Refining an antibody Fv against a Thermocladium DUF3194 domain-containing protein

The target sequence: MVPLGQERPPAEAELSRIIEIASKATADFIVSKVPRDFLEGFNVNIEVMDPQSLLISVDVDVEVTDGDAKSLADEASQYCLNILDSLISMHLRGQLDGRSDSEIIGSIQEESRGSGGSSPKP

The starting antibody: VH: EVQLVESGGGLVQPGGSLRLSCAASGFSLSIYEMHWVRQAPGKGLEWVAYIRTSYGSISYADSVKGRFTISADTSKNTAYLQMNSLRAEDTAVYYCARLVRHHGRLLLPFYWGQGTLVTVSS VL: DIQMTQSPSSLSASVGDRVTITCRASQSISKLLAWYQQKPGKAPKLLIYSASTLLSGVPSRFSGSGSGTDFTLTISSLQPEDFATYYCQQGYTYPLTFGQGTKVEIK

Here is the predicted structure of the unmutated complex.
């Protein structure tokens, strides 16, 4: 049960799980955006600067043979931050327990389809 | 543990040259933006330059453009600031900082070194 | 470039006083503003990011507010360790720019 009137950041183990899920979802996002033959590699770095205030930094590095690597990396970084927000919200509501990482990712992707095209765009 | 250590400051005559170093540990310098920020005695903070080697991104403040060159050696995990044609107004403590990117595209110099003093005087 | 103008440039106050520092951006920066504390001989220390969010370990007597162009840092009851210089910093766009600083001195 989510405590009313109290908000606490996730415990260290729970935050680690959230980061792993976000990293995987972001990797899937990057792979979905680039033809297989064009993607030479990528790295998703998620760093918790302050767990109490939830200051989280995301840095993505993408290497492609053709295309705008920096633009894709920036987009993936924002996607990752949005996924992290969703996961933290689900954690506070007790919605991560007893579910696989794949189930959780799937439910977030379903929710973000309704709002994914409404964010500020280039 | 992230650490940034500046070195190379000292006393130099106007028109002279000096090279500052920023040795990084606890992370790979190549995938982050490294910034130089200076502070003249009794004055505020002034951004000077940044580098991100993974995308070849470099930028300078107008006040130093053409006189200062920022570079990095990823094999030594060290950033450098080559300062030429030094002027009295370049007298300052020079800090290096690692940038953090947070939700909403907040640009935040989070990790700072201890600073190194450059004095430009006859 | 976005100019950040702090006010006042210095102030004298006693322990227990309420201190208010303002920062104005030359254009809207949304809430993309940070406040730093700096003591002599030390690098700046982050207090507040995103205009109003306190970093952990920062005393609750510090608060930040504002959006757009006008921002405020408040210390509700000044303590001896709070005598320092305070800077705002816009994190909205390159180049990163700082306010001129506000030196808080003991009266």
């Amino acid at each position: 049960m989510v405590p009313l009137g109290q908000e606490r950041p996730p415990a260290e183990a729970e935050l680690s799980r959230i980061i792993e899920i976000a990293s995987k979802a972001t990797a899937d996002f990057i792979v979905s955006k680039v033809p297989r033959d064009f993607l030479e590699g990528f790295n998703v770095n998620i760093e918790v600067m302050d767990p109490q205030s939830l200051l989280i930094s995301v840095d993505v590095d993408v290497e492609v043979t053709d295309g705008d690597a920096k633009s894709l990396a920036d987009e993936a970084s924002q996607y990752c931050l949005n996924i992290l927000d969703s996961l933290i919200s689900m954690h506070l509501r007790g919605q991560l327990d007893g579910r696989s990482d794949s189930e959780i990712i799937g439910s977030i992707q379903e929710e973000s389809r309704g709002s994914g095209g409404s964010s500020p765009k280039p | 543990e992230v650490q940034l250590v500046e070195s190379g400051g000292g006393l130099v005559q106007p028109g002279g040259s000096l090279r500052l170093s920023c040795a990084a540990s606890g992370f790979s310098l190549s995938i982050y933006e490294m910034h130089w920020v200076r502070q003249a005695p009794g004055k505020g903070l002034e951004w000077v330059a940044y580098i991100r080697t993974s995308y070849g991104s470099i930028s300078y403040a107008d006040s130093v453009k053409g006189r200062f060159t920022i570079s990095a050696d990823t094999s030594k995990n060290t950033a450098y600031l080559q300062m030429n044609s030094l002027r009295a107004e370049d007298t300052a403590v020079y800090y290096c900082a690692r940038l953090v990117r947070h939700h909403g595209r907040l640009l935040l110099p989070f990790y700072w070194g201890q600073g190194t003093l450059v004095t430009v005087s006859s | 470039d976005i100019q950040m103008t702090q006010s006042p440039s210095s102030l004298s106050a006693s322990v227990g006083d309420r201190v208010t520092i303002t920062c104005r951006a030359s254009q809207s920066i949304s809430k993309l503003l940070a406040w730093y504390q700096q003591k002599p001989g030390k690098a700046p220390k982050l207090l507040i990011y995103s205009a109003s969010t306190l970093l952990s370990g920062v005393p609750s007597r510090f608060s930040g507010s504002g959006s757009g162009t006008d921002f405020t840092l408040t210390i509700s009851s000044l303590q001896p360790e709070d005598f320092a210089t305070y800077y705002c910093q816009q994190g909205y766009t390159y180049p990163l720019t700082f306010g001129q600083g506000t030196k808080v001195e003991i009266k």

The site centred on target strands spanning N45 to V62, with helices alongside. CDR-H3 lay along L55 to D59, flanked by CDR-H1, CDR-H2 and the light chain's CDR-L2 region. Antibody residues carry H: or L: and are numbered sequentially along each chain; target residues have no prefix. All structures and binding changes were computed, and none was measured in the lab.

1. We began with H:R98Q + H:R101I. These CDR-H3 arginines formed salt bridges with E47 and D59, respectively, and H:R101 also made a backbone hydrogen bond to S57. The mutations were predicted to compromise affinity severely. No reliable complex emerged, perhaps because neutral side chains left those acids unpaired.

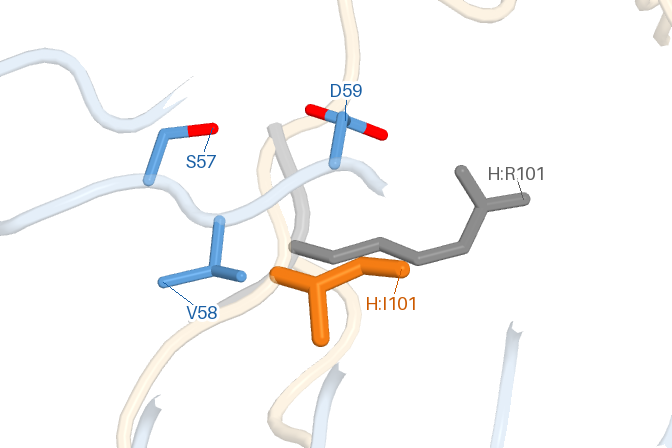
H:R101I beside S57, V58 and D59, with the old side chain gray, the new one orange and target residues blue. Throughout, dashed lines are the polar contacts of just the one model drawn; the text counts only contacts that most of the models share.

2. In H:S28N + H:R105H, the CDR-H1 serine had no lasting contact, and the CDR-H3 arginine only grazed Q78. Our calculations indicated that the pair favored complex formation, and it became the current lead. H:N28 stayed uninvolved, while H:H105 rested against helical Q78 and L81. H:R101 and H:H103 gained backbone bonds to V58 and I56, though H:H102 lost its bond to I56. The compact ring may have suited the helix, but neither mutation was tested alone.

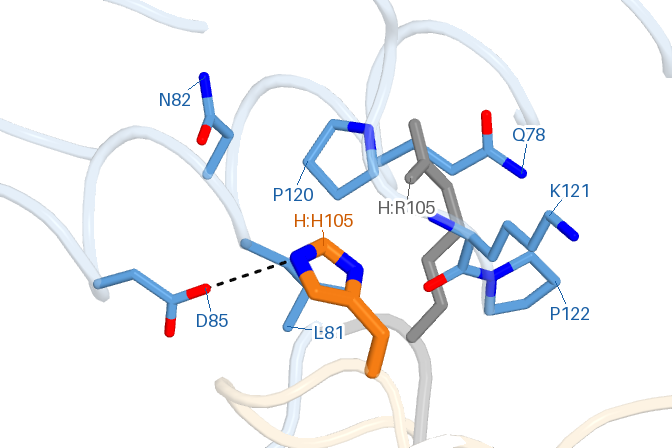
H:R105H near Q78, L81 and N82, with the old binder superimposed on the new pose.

3. H:L107Q + L:G91S changed a CDR-H3 leucine that brushed P122 and a CDR-L3 glycine with no persistent contact. The variant's affinity was estimated to be far below the current lead's. Its placement was uncertain, and such sparse contacts do not explain the loss.

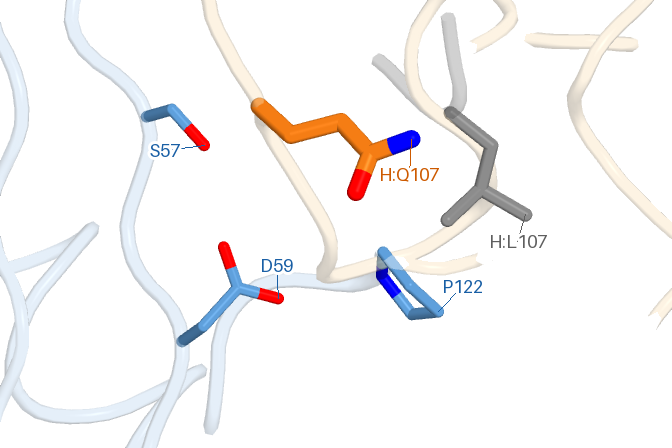
H:L107Q near S57, D59 and P122, with the variant overlaid on the earlier pose.

4. H:L103 replaced histidine in the single mutation H:H103L, at a CDR-H3 position that bonded to I56 backbone to backbone. Predicted affinity increased, making this the current lead. The leucine settled against helical L84, probably a better match for a nonpolar side chain. H:H102 regained its I56 bond, while the H:Y55 bond to D61 and the H:L108 contact with L55 disappeared.

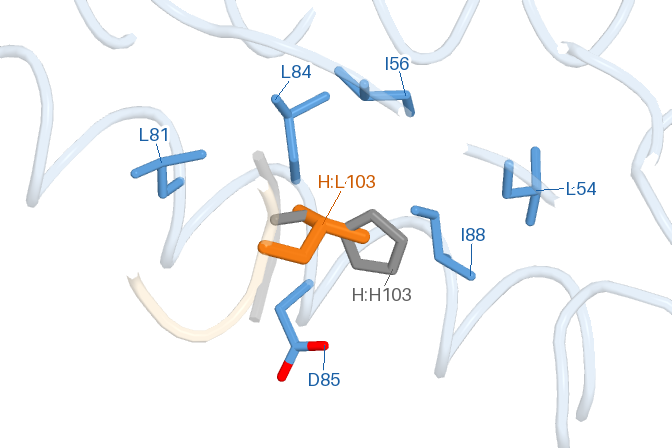
H:H103L among I56, L81, L84 and D85.

5. Next came H:I31L + H:H102R. The CDR-H1 isoleucine touched D61; the CDR-H3 histidine lay against L55 and hydrogen-bonded to the I56 backbone. The mutations were predicted to weaken binding sharply. H:L31 still reached D61, but H:R102 only skimmed the target. H:R101 lost its backbone bonds and H:L103 left L84, suggesting that arginine unseated the loop.

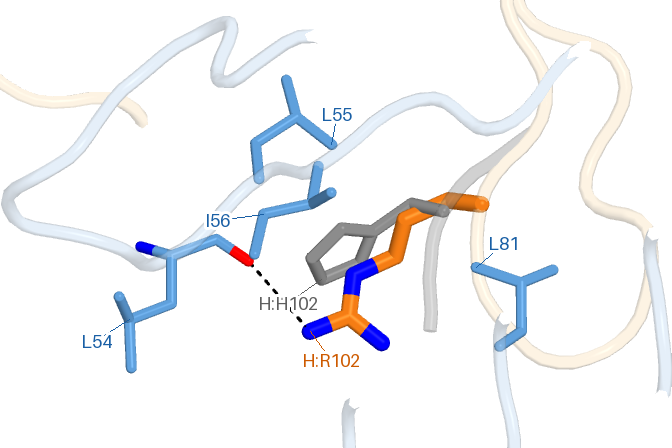
H:H102R beside L54, L55, I56 and L81.

6. H:Y55H + H:H102Q + L:S56D changed that histidine again, along with a CDR-H2 tyrosine that bonded to the V60 backbone and covered A69, K70 and A73, and a CDR-L2 serine that bonded to D50 and touched Q52. Our calculations indicated that this strongly disfavored complex formation. No dependable pose was found. Aspartate beside D50 could be repulsive, though any of these changes might be responsible.

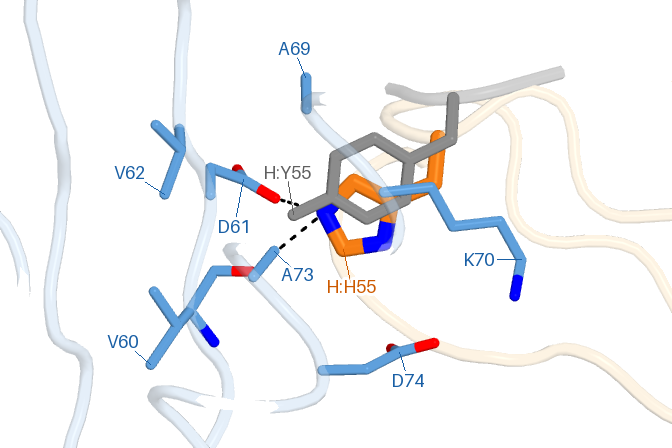
H:Y55H near V60, A69, K70 and A73.

7. H:H102K altered only the histidine that met L55 and the I56 backbone. Affinity was estimated to be much lower than the current lead's. Lysine kept the L55 contact without the hydrogen bond, and H:L103 lost L84, although H:L108 returned to L55. A flexible, charged chain apparently could not replace a compact ring able to hydrogen-bond.

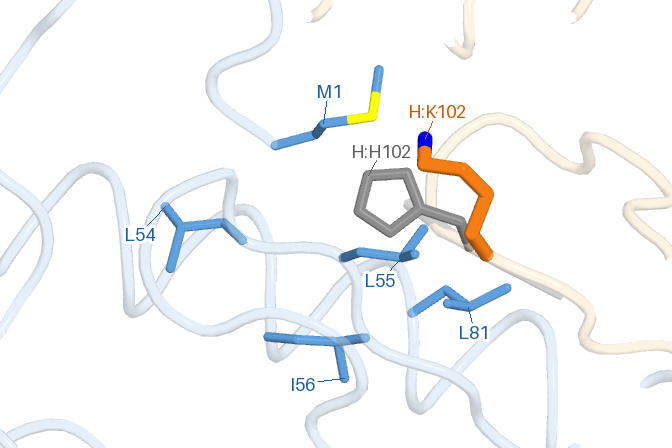
H:H102K beside L54, L55, I56 and L81.

8. H:Y55D + H:R101L + H:H105K replaced the tyrosine at V60 and the adjoining helix, the arginine whose backbone held S57 and V58, and the histidine now bonded to Q78. Predicted affinity fell steeply. The model could not place the antibody reliably, possibly because separate anchors changed together.

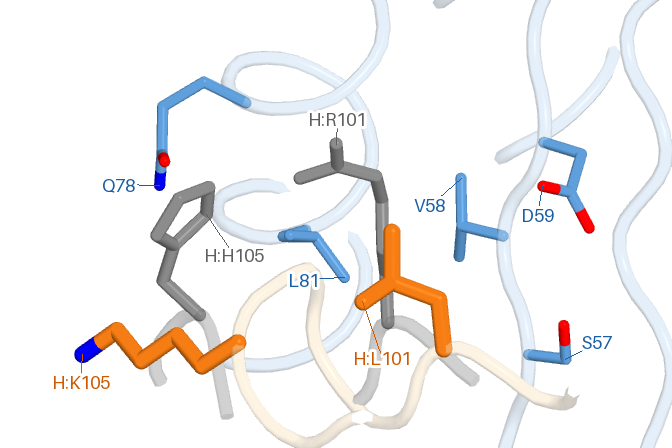
H:R101L and H:H105K with S57, V58, D59, Q78 and L81.

9. In H:S57T + L:L55D, the CDR-H2 serine lightly touched K70, and the CDR-L2 leucine leaned on D50. The mutations were predicted to compromise affinity badly. There was no trustworthy pose, but placing another carboxylate beside D50 was a plausible cause.

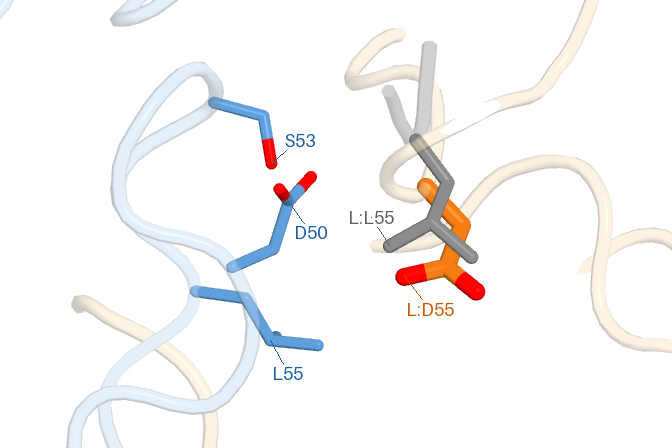
L:L55D near D50, S53 and L55, with the variant overlaid on the earlier pose.

10. H:S54A + H:H102F + H:L103I changed a CDR-H2 serine grazing D61, the histidine at L55 and I56, and the leucine on L84. Our calculations indicated that the set greatly disfavored binding. H:A54 still grazed D61, and H:I103 reached L84 and I56, bonding to the latter's backbone. H:F102 covered L55 and S57 but cannot hydrogen-bond through its ring, and H:R101 lost its S57 bond. Ring shape alone seemed insufficient.

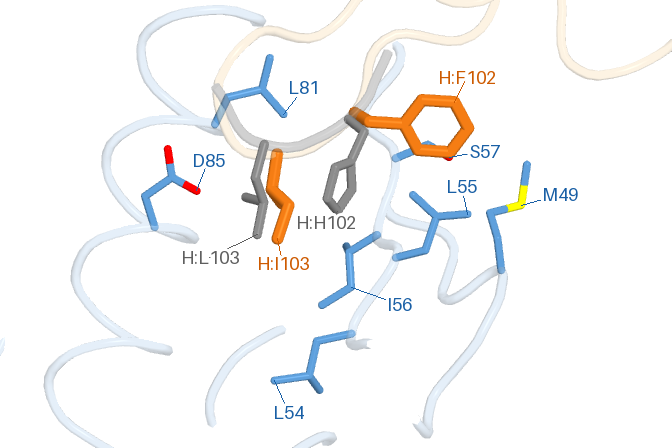
H:L103I and H:H102F near L55, I56, S57 and L81.

11. H:Y55G + H:H102R + L:L32Y altered the tyrosine spanning V60 and the helix, the histidine bonded to I56, and a CDR-L1 leucine without regular contact. Estimated affinity was far below the current lead's. Glycine merely brushed D61, H:R102 kept only L55, and L:Y32 stayed uninvolved. H:R101 traded its backbone bonds for a salt bridge with D74, suggesting that the loop had shifted.

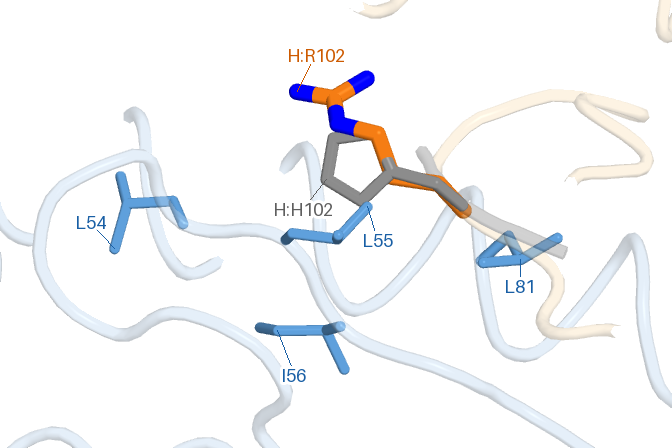
H:H102R with L54, L55, I56 and L81.

12. H:P109F + H:F110Y + H:Y111P rewrote the end of CDR-H3, where proline had no stable contact, phenylalanine covered M49 and L55, and tyrosine touched M49. Predicted affinity rose, and the variant became the current lead. H:Y110 kept both contacts, while H:F109 and H:P111 stayed off the target. H:Y32 and H:R98 closed on M49 and H:R52 formed a salt bridge with D61, as H:R98 released E47 and H:I31 left D61. The benefit may therefore have come from indirect repacking.

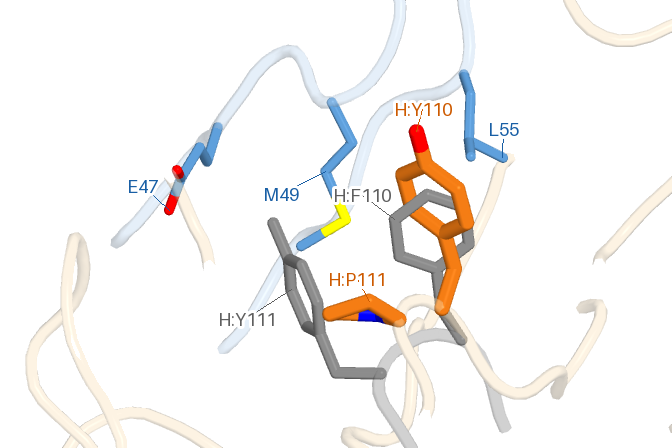
H:F110Y and H:Y111P near E47, M49 and L55.

13. In H:Y32N + H:V100Y + L:S52Y, the CDR-H1 tyrosine bonded to N45 and E47 and touched M49 and D59. The CDR-H3 valine sat against M49 and S57, and the CDR-L2 serine's backbone bonded to Q6. The mutations were predicted to cut affinity drastically. No credible pose resulted; asparagine may have been too short, or the new tyrosines too bulky.

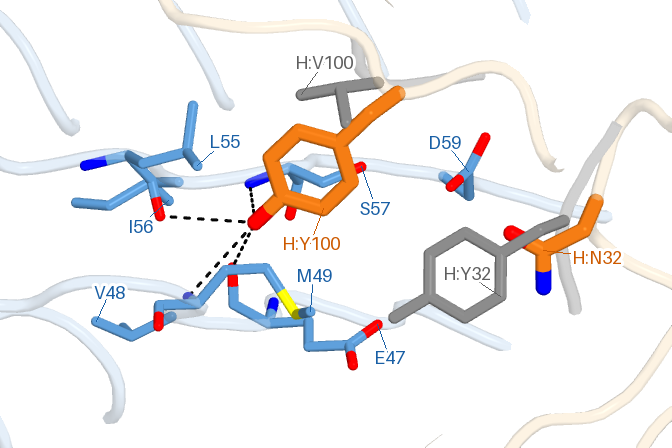
H:V100Y and H:Y32N near E47, M49, S57 and D59.

14. H:R101G + H:Y110F + L:Y49F changed the arginine holding S57, V58 and D59, the tyrosine over M49 and L55, and a framework tyrosine hydrogen-bonded to S53 and the L55 backbone. Our calculations indicated that this strongly disfavored complex formation. Glycine kept only the V58 backbone bond, and H:F110 only M49. L:F49 still touched S53 and L55 but made no hydrogen bonds. The lost polar contacts probably mattered, though their shares were not separable.

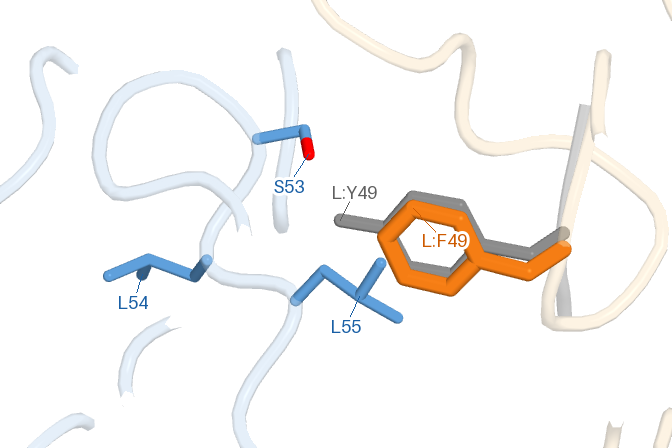
L:Y49F beside S53, L54 and L55.

The best design came from trial 12 and carried H:S28N + H:H103L + H:R105H + H:P109F + H:F110Y + H:Y111P. Its modelled interface was confident, and its predicted binding was far better than at the start.

Its sequence: VH: EVQLVESGGGLVQPGGSLRLSCAASGFNLSIYEMHWVRQAPGKGLEWVAYIRTSYGSISYADSVKGRFTISADTSKNTAYLQMNSLRAEDTAVYYCARLVRHLGHLLLFYPWGQGTLVTVSS VL: DIQMTQSPSSLSASVGDRVTITCRASQSISKLLAWYQQKPGKAPKLLIYSASTLLSGVPSRFSGSGSGTDFTLTISSLQPEDFATYYCQQGYTYPLTFGQGTKVEIK

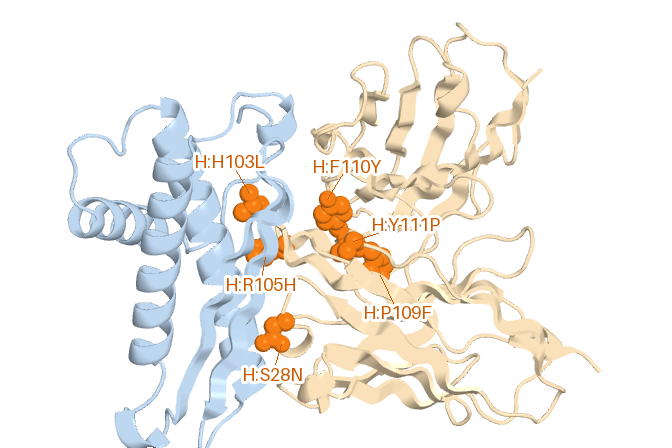
The final complex, with the target pale blue, the binder pale orange and side chains that differ from the start as orange spheres.

For this target, the predictions favored a CDR-H3 fitted closely along I56 to D59, with H:R101 supplying backbone bonds and a charge for D59. They favored histidine at position H:102, where lysine alone was enough to weaken predicted binding, and nonpolar leucine at H:103 against L84. The best design also placed compact H:H105 on the Q78 helix, H:V100 and aromatic H:Y110 around M49, and H:R52 against D61. Tyrosines H:Y32, H:Y55 and L:Y49 combined ring packing with hydrogen bonds.

The predictions argued against long cationic residues at H:102, acids facing D50, and removing H:R101 or those anchoring tyrosines. Apart from H:H103L and H:H102K, however, these preferences rested on contacts and combined mutations, so each position's contribution remained an inference.